Designing a nanobody against a DUF2171 protein

The target is a DUF2171 domain-containing protein from Deinococcus sp.: MTNNDMGQSGMEAVDKALDQELRDAITEHLQVKDSNGEHVGTVDHMDGDRVKLTRSDSVDGQHHYLNLSDVKSADAVAVYLEKPRAELDFQTE

The starting nanobody, numbered sequentially rather than by an antibody scheme: QVKLQQSGGGLVQPGGSLRLSCAASESFDGRYYMGWYRQAPGNQRELVATITDGGSTNYADSVKGRFTISRDNAKNTVYLQMNNLEPGDTAVYYCNLLLKDRSGIFYYYWGQGTQVTVSS

Predicted complex (target, then binder):
Amino acid sequence: MTNNDMGQSGMEAVDKALDQELRDAITEHLQVKDSNGEHVGTVDHMDGDRVKLTRSDSVDGQHHYLNLSDVKSADAVAVYLEKPRAELDFQTE
Amino acid sequence: QVKLQQSGGGLVQPGGSLRLSCAASESFDGRYYMGWYRQAPGNQRELVATITDGGSTNYADSVKGRFTISRDNAKNTVYLQMNNLEPGDTAVYYCNLLLKDRSGIFYYYWGQGTQVTVSS
Repeated sequence: MTNNDMGQSGMEAVDKALDQELRDAITEHLQVKDSNGEHVGTVDHMDGDRVKLTRSDSVDGQHHYLNLSDVKSADAVAVYLEKPRAELDFQTE
Repeated sequence: QVKLQQSGGGLVQPGGSLRLSCAASESFDGRYYMGWYRQAPGNQRELVATITDGGSTNYADSVKGRFTISRDNAKNTVYLQMNNLEPGDTAVYYCNLLLKDRSGIFYYYWGQGTQVTVSS
């Protein structure tokens, strides 16, 4: 199901459907892996343009966030990031 | 592996025009859009314009009426025509491709970025 089925004007609603599909696919429990294949966290949920990571899988017990622009690809198992962990900008609330 | 190659940036006076190009290194299959984002120093990367595989376009409010996105499918290339440029358009412009392949896997591709500077 794409966002363009919401009855928006055909010109504006159609152009965002695929972006929303990506955001909907980044769901809780997906692994998050850096460019070296190393586990860096587990998805809690999308928070705007950021991927919020779980506290339970965090080294300091806090939620960390990554920008969606750091994502290289995503499948049903994991979100794969563009950079190694040392180069990623993990944000806190 | 798709690579996005950008060209066409530079320095221009206010009121001037530039045309950006972004060529994909190979054809790709699936549902997709291509477009541009831009990032000025100290700001988050922001959407400028997109065009879908079906040809639908979308523009940020700040550029509507001044910028036009277009696509040449034979060359796997998108263009951004930027008219009546203002100092506020100064930024690094990034071409991007969001692809969902036939297996349902999402890929984000980004170009290397090109500097656009609007200064008197």

Every structure here, and every judgment that a swap helps, harms or preserves binding, is computed rather than measured.

Step 1. Q: What's the binding verdict on the nanobody swaps K100F, Y107W and Y108Q? A: Favorable: predicted binding is stronger, and this variant becomes the incumbent, the design to build on and beat. In CDR3, K100 lay against target L18 and formed a salt bridge with E21; F100 instead covers target E21, L22 and A25 on a helix. Q108 trades tyrosine's packing for hydrogen bonds to the target backbone at L68 and V71, keeping the main-chain bond to K72, while W107 still rests on target S73. The pose also shifts, and no one swap can claim the gain.

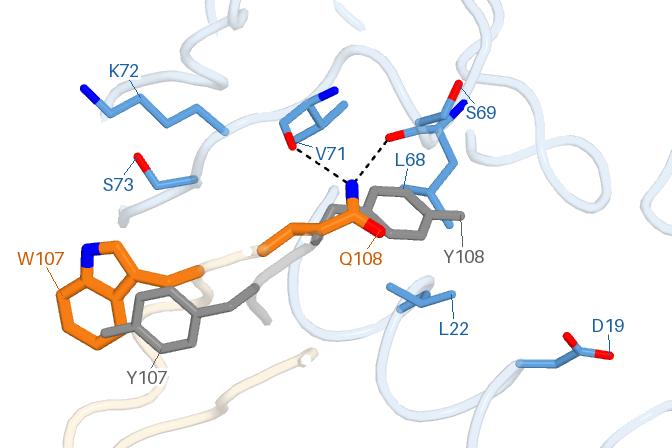
Y108Q and Y107W beside target L68, V71, K72 and S73, with old side chains gray, new ones orange and target residues blue. Each close-up shows one of several predicted models, with close polar atoms joined by dashes; a bond that most other predictions lack is treated as absent in the text.

Step 2. Q: Can you tell me if R31N with W107T compromises binding? A: No, predicted binding is intact, but it is no better and the incumbent stays. In CDR1, N31 replaces the salt bridge to target E21 with a hydrogen bond, and T107 meets target S73 as tryptophan did. Neither the charge at 31 nor the large ring at 107 seems essential.

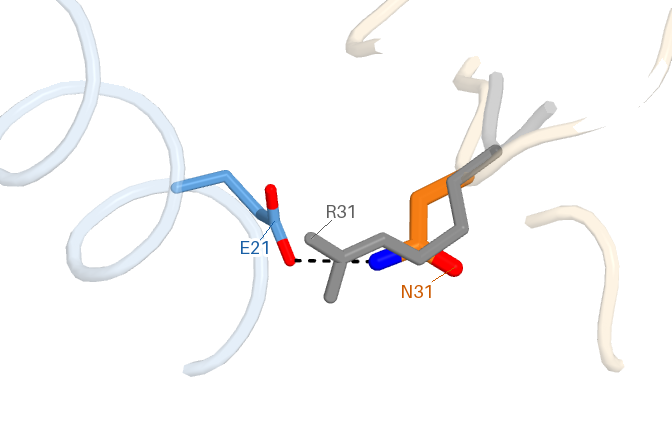
R31N next to target E21.

Step 3. Q: Is binding to the target diminished in the F100I, Q108Y variant? A: Yes, greatly, by prediction. The variant has no reliable pose, so its contacts are unknown. It removes both the ring lying on the target helix and the amide that bonds to the backbone of target L68 and V71; either loss could be responsible.

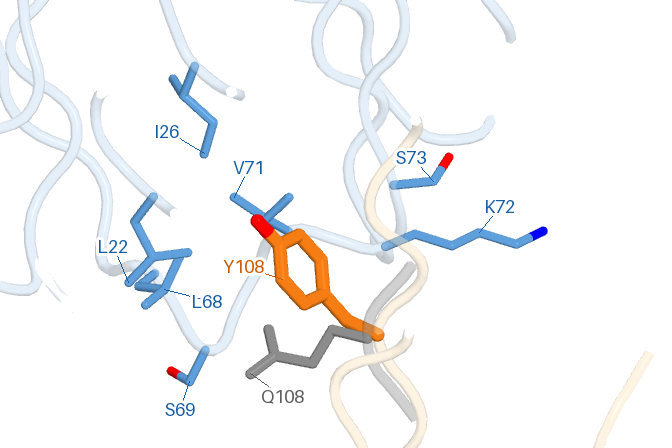
Q108Y laid onto the incumbent's pose, near target L68, V71 and K72.

Step 4. Q: Could you advise me whether F28I, W107Y and Q108Y weaken or strengthen the grip on the target? A: They sharply weaken the modelled grip, leaving no trustworthy placement. Binder F28 had no steady target contact, and the other swaps restore the starting tyrosines. Q108Y is shared with the previous step, which suggests that tyrosine, though accommodated at the start, suits the remodelled CDR3 less well than glutamine.

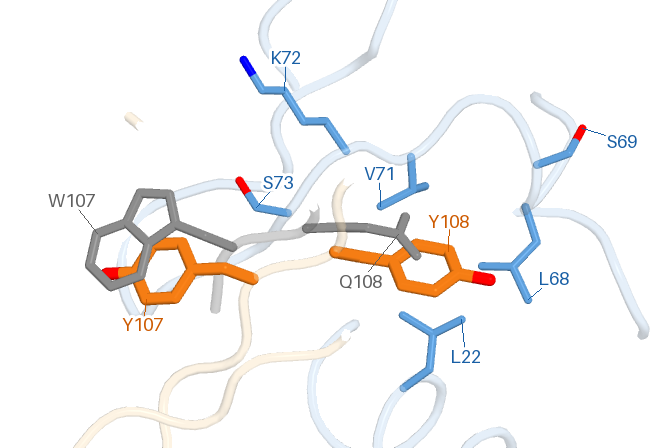
Q108Y and W107Y with target L68, V71, K72 and S73.

Step 5. Q: What's the verdict on Y59W with F106H? A: Unfavorable: much weaker predicted binding, with no settled pose. Binder Y59 only grazed target M11, but F106 nestled among target L22, A25, I26, V71, S73 and A74, where helix and strand meet. A smaller, more polar histidine probably suits this largely nonpolar pocket poorly, though Y59W may contribute.

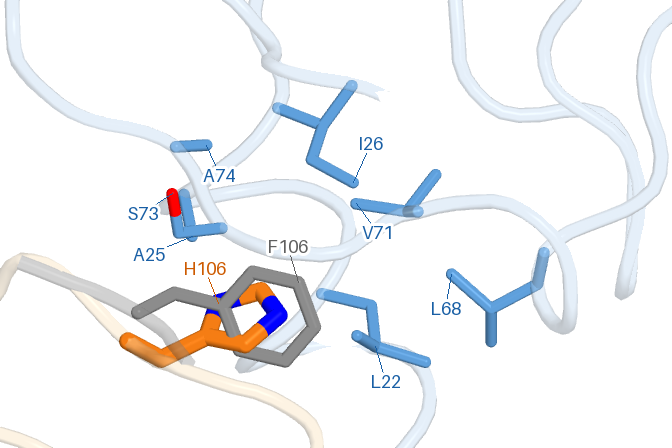
F106H overlaid on the incumbent's pose, among target L22, A25, I26 and V71.

Step 6. Q: Do Y33D, Y59P and F106S compromise binding? A: Yes, predicted binding is badly compromised, and the nanobody cannot be placed with confidence. Y33 lay against target L18 and E21 and hydrogen-bonded to the L18 backbone; aspartate would bring a negative charge near that glutamate. Serine would leave the F106 pocket mostly empty, and proline may distort CDR2.

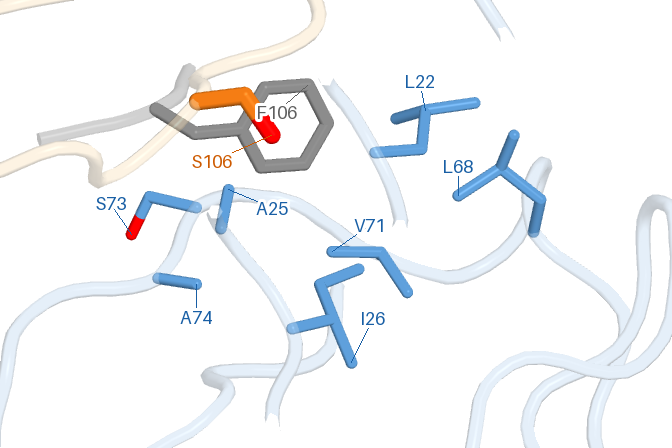
F106S set onto the incumbent's pose, with target L22, I26, V71 and A74.

Step 7. Q: Is binding diminished in the Y33R, L99R, Q108L variant? A: Yes, it is predicted to fall steeply, and no dependable pose emerges. Leucine cannot make Q108's side-chain hydrogen bonds, and arginine replaces the Y33 ring that rested on target L18. Binder L99 had no lasting target contact, so any harm there may come through the loop's shape.

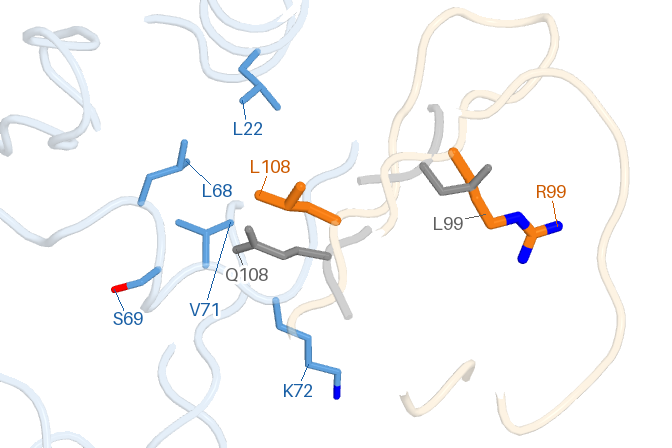
Q108L and L99R, with target L22, L68, V71 and K72.

Step 8. Q: Would you say F100Y and F106Y weaken or strengthen the grip? A: They weaken it severely in the prediction, and the pose becomes uncertain. Each swap merely adds a hydroxyl, but both phenylalanines pressed against target L22 and A25. Burying a polar group without a partner is costly, so at least one site probably lacks the room or the partner for it.

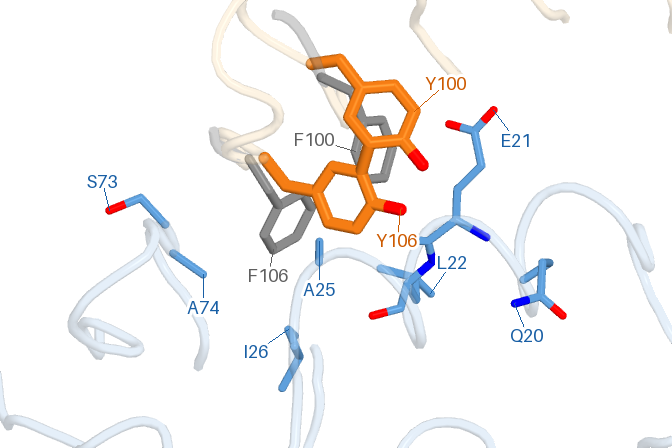
F106Y and F100Y laid onto the incumbent's pose, near target E21, L22, A25 and I26.

Step 9. Q: What's the binding verdict on R31Y, Y33D and Q108K? A: Unfavorable: computed binding is far weaker, with no credible pose. R31's salt bridge to target E21 is no longer possible, and D33 would add a like charge nearby. Lysine is also an imperfect stand-in for the amide of Q108. Any of these could explain the drop.

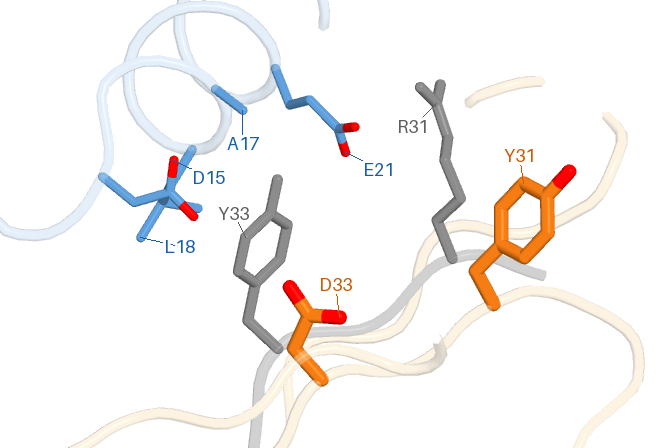
Y33D and R31Y overlaid on the incumbent's pose, beside target D15, L18 and E21.

Step 10. Q: Tell me, does F106M with W107Q compromise binding? A: No, it is expected to stay about level, and the incumbent remains. M106 keeps contact with target I26, V71 and S73 and the main-chain bond to A74, although it no longer packs against L22 or A25. Q107 only brushes target K72 and S73. A flexible, nonpolar side chain can apparently serve at 106, even with little packing from 107.

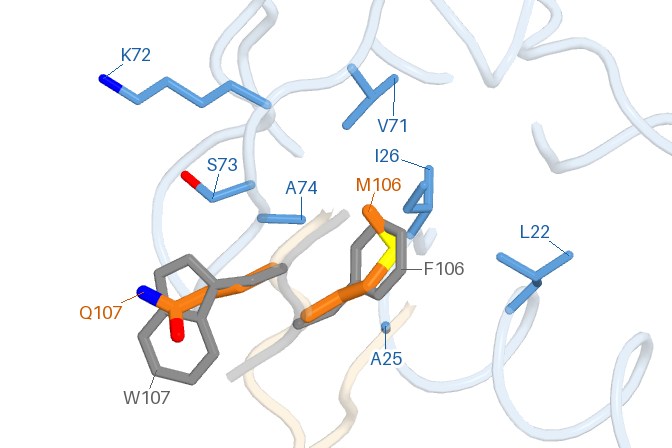
F106M and W107Q among target I26, V71, K72, S73 and A74.

Step 11. Q: Is binding diminished in the L98M, F106V variant? A: Yes, heavily, according to a prediction that yields no firm pose. Valine is nonpolar but short and branched, and may not reach where phenylalanine and methionine do. L98 sat against target L18, so its replacement could share the blame.

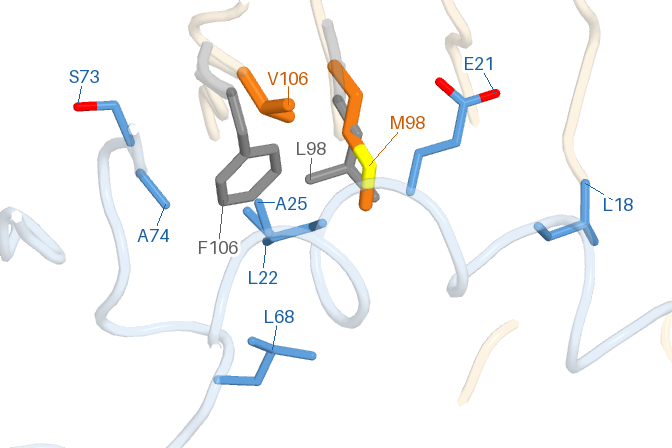
F106V and L98M with target L18, L22, A25 and A74.

Step 12. Q: Could you advise me whether Y59I, F100Y and F106P weaken or strengthen the grip? A: They greatly weaken the predicted grip, and the placement is unresolved. Proline lacks both the aromatic ring and a backbone NH, which threatens pocket filling and the main-chain pairing with target A74. F100Y again adds a hydroxyl by the target helix, while Y59 had little contact to lose.

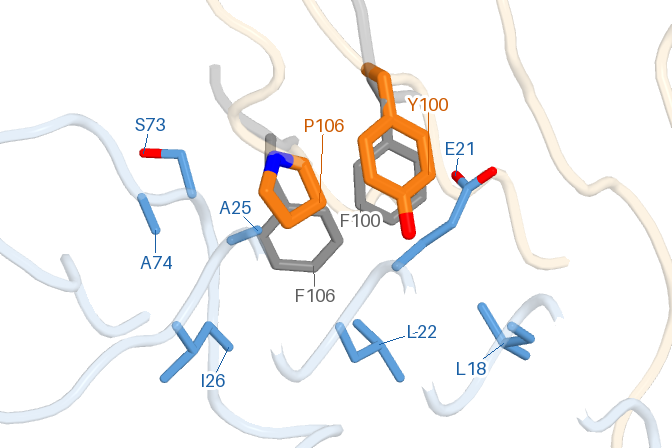
F106P and F100Y set onto the incumbent's pose, near target L22, A25 and A74.

Step 13. Q: What's the verdict on T50V with N58K? A: Indifferent: no real change in predicted binding, so neither is kept. In CDR2, position 50 skims target V14 either way. N58 touched target V14, whereas K58 also reaches M11 and forms a salt bridge with D15. The added contacts bring no net gain, perhaps because pairing the charges barely repays stripping their water.

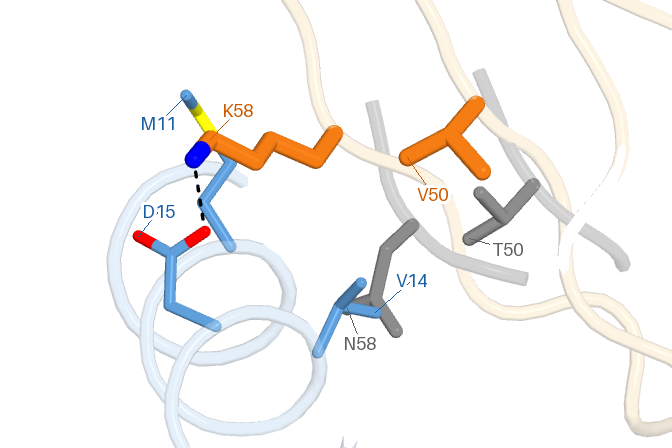
N58K and T50V beside target M11, V14 and D15.

Step 14. Q: Can you tell me if D29S, G54E and I105T compromise binding? A: They don't; predicted binding is far stronger, and this is the new incumbent. T105 leans on target D75 as isoleucine did, and a small polar residue may be a better neighbor for that acid. Positions 29 and 54 have no steady target contact before or after. The pose shifts: Y33 gains packing against target D15 and A17 and exchanges its hydrogen bond to the L18 backbone for one to E21, while R31 loses its packing on E21. The contacts don't reveal which swap drives this.

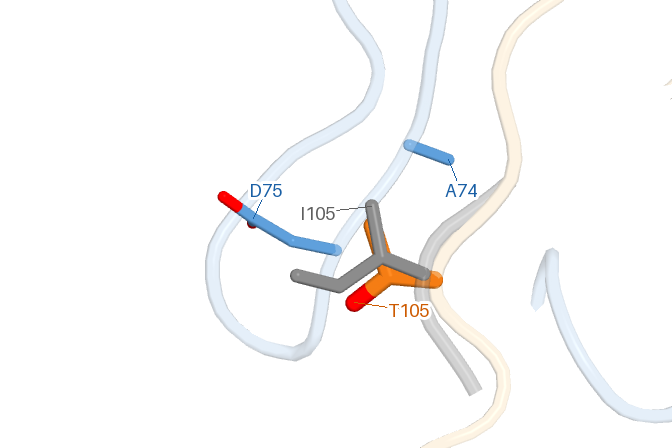
I105T next to target A74 and D75.

Step 15. Q: Is binding diminished in the D53S, D101E, G104T variant? A: Yes, predicted binding is diminished, and the incumbent stands. Positions 53 and 101 still make no steady contact. G104 grazed target A25 and A74, and T104 skims a wider patch without settling on it. Elsewhere R31 regains packing on target E21, but T105 slips off target D75 and W110 loses its hydrogen bond to the backbone of target S69, which may explain the decline.

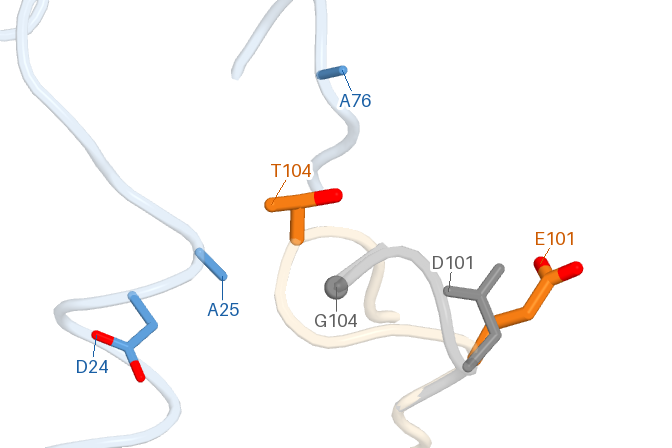
G104T and D101E with target D24, A25 and A76.

Step 16. Q: Do R102G and G104T weaken or strengthen the grip? A: They strengthen the modelled grip, and both enter the incumbent. This time T104 rests against target A76, and L98 gains contact with target L22. Position 102 has no steady target contact in either form, but glycine may let CDR3 bend to seat the threonine. Given step 15, the value of G104T seems to depend on its companions.

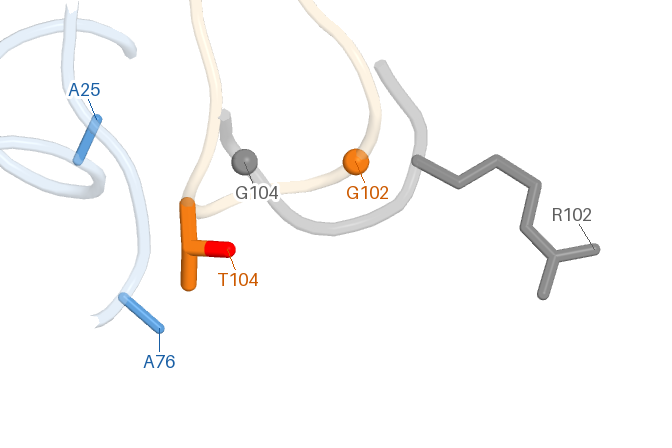
G104T and R102G with target A25 and A76.

Step 17. Q: What's the binding verdict on Y33W, T50E and S103I? A: Unfavorable: far weaker predicted binding, without a convincing pose. In the incumbent, Y33 lies along target D15, A17, L18 and E21, hydrogen-bonding to both E21 and the L18 backbone; tryptophan is bulkier and lacks the hydroxyl. T50 now hydrogen-bonds to target D15, which glutamate would probably repel. S103 only brushed target D24 and A25.

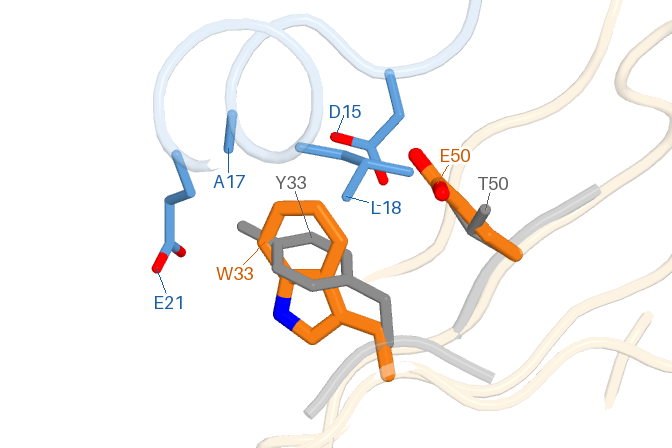
Y33W and T50E laid onto the incumbent's pose, beside target D15, A17, L18 and E21.

Step 18. Q: Tell me, do N58M, Y59M and T104V compromise binding? A: Yes, computed binding is compromised, and the swaps are dropped. N58 sat against target D15, whereas M58 meets M11 and V14; position 59 stays marginal. Y33's packing and T50's hydrogen bond to target D15 also disappear, and V104 only grazes target A76 where threonine packed. Loosening at either site could account for the loss.

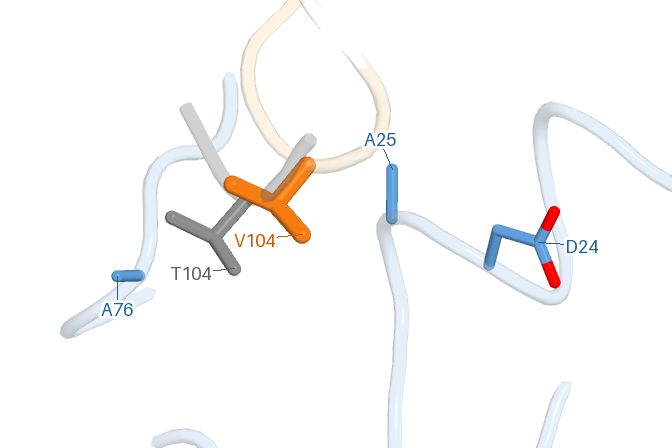
T104V near target D24, A25 and A76.

The best design overall comes from step 16. It carries D29S, G54E, K100F, R102G, G104T, I105T, Y107W and Y108Q, has a confidently modelled interface, and is predicted to bind far better than the start.

Its sequence: QVKLQQSGGGLVQPGGSLRLSCAASESFSGRYYMGWYRQAPGNQRELVATITDEGSTNYADSVKGRFTISRDNAKNTVYLQMNNLEPGDTAVYYCNLLLFDGSTTFWQYWGQGTQVTVSS

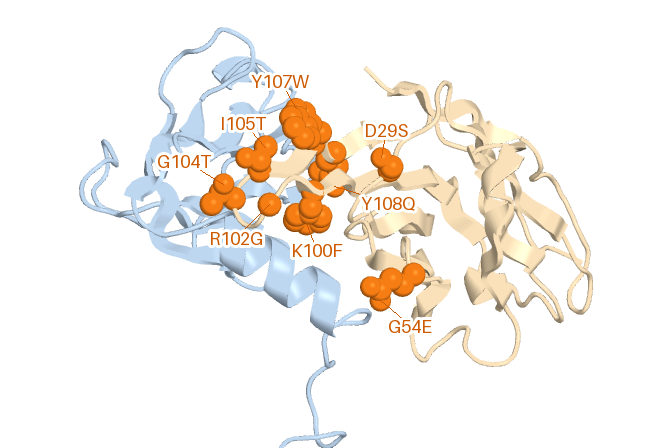
The whole final complex, with the target pale blue, the binder pale orange and side chains that differ from the start as orange spheres.

What does this target want from a binder? The predictions favor a nonpolar CDR3 core, with L98 and F100 over target L18 and L22, and F106 in the pocket lined by target L22, A25, I26, V71 and A74. Methionine appears acceptable at 106. Beside that core they favor hydrogen bonds to the target backbone: the main chain at binder 106 and 108 pairs with A74 and K72, the glutamine at 108 reaches L68 and V71, and framework W110 bonds to S69.

Around the target's acidic residues, the predictions favor polar partners: Y33 and R31 for target E21, T50 and N58 for target D15, and T105 by target D75. T104 against target A76 is favored in the company of G102. Binder position 107 is permissive, and 31 tolerates asparagine. S29 and E54 accompany a large predicted gain without steady contacts of their own.

The predictions disfavor variants with short, polar or proline residues at 106, replacements for Y33, F100 or Q108, or acids at 33 or 50, facing the target's E21 and D15. Those swaps all came with others, so each is a likely hazard rather than an isolated cause.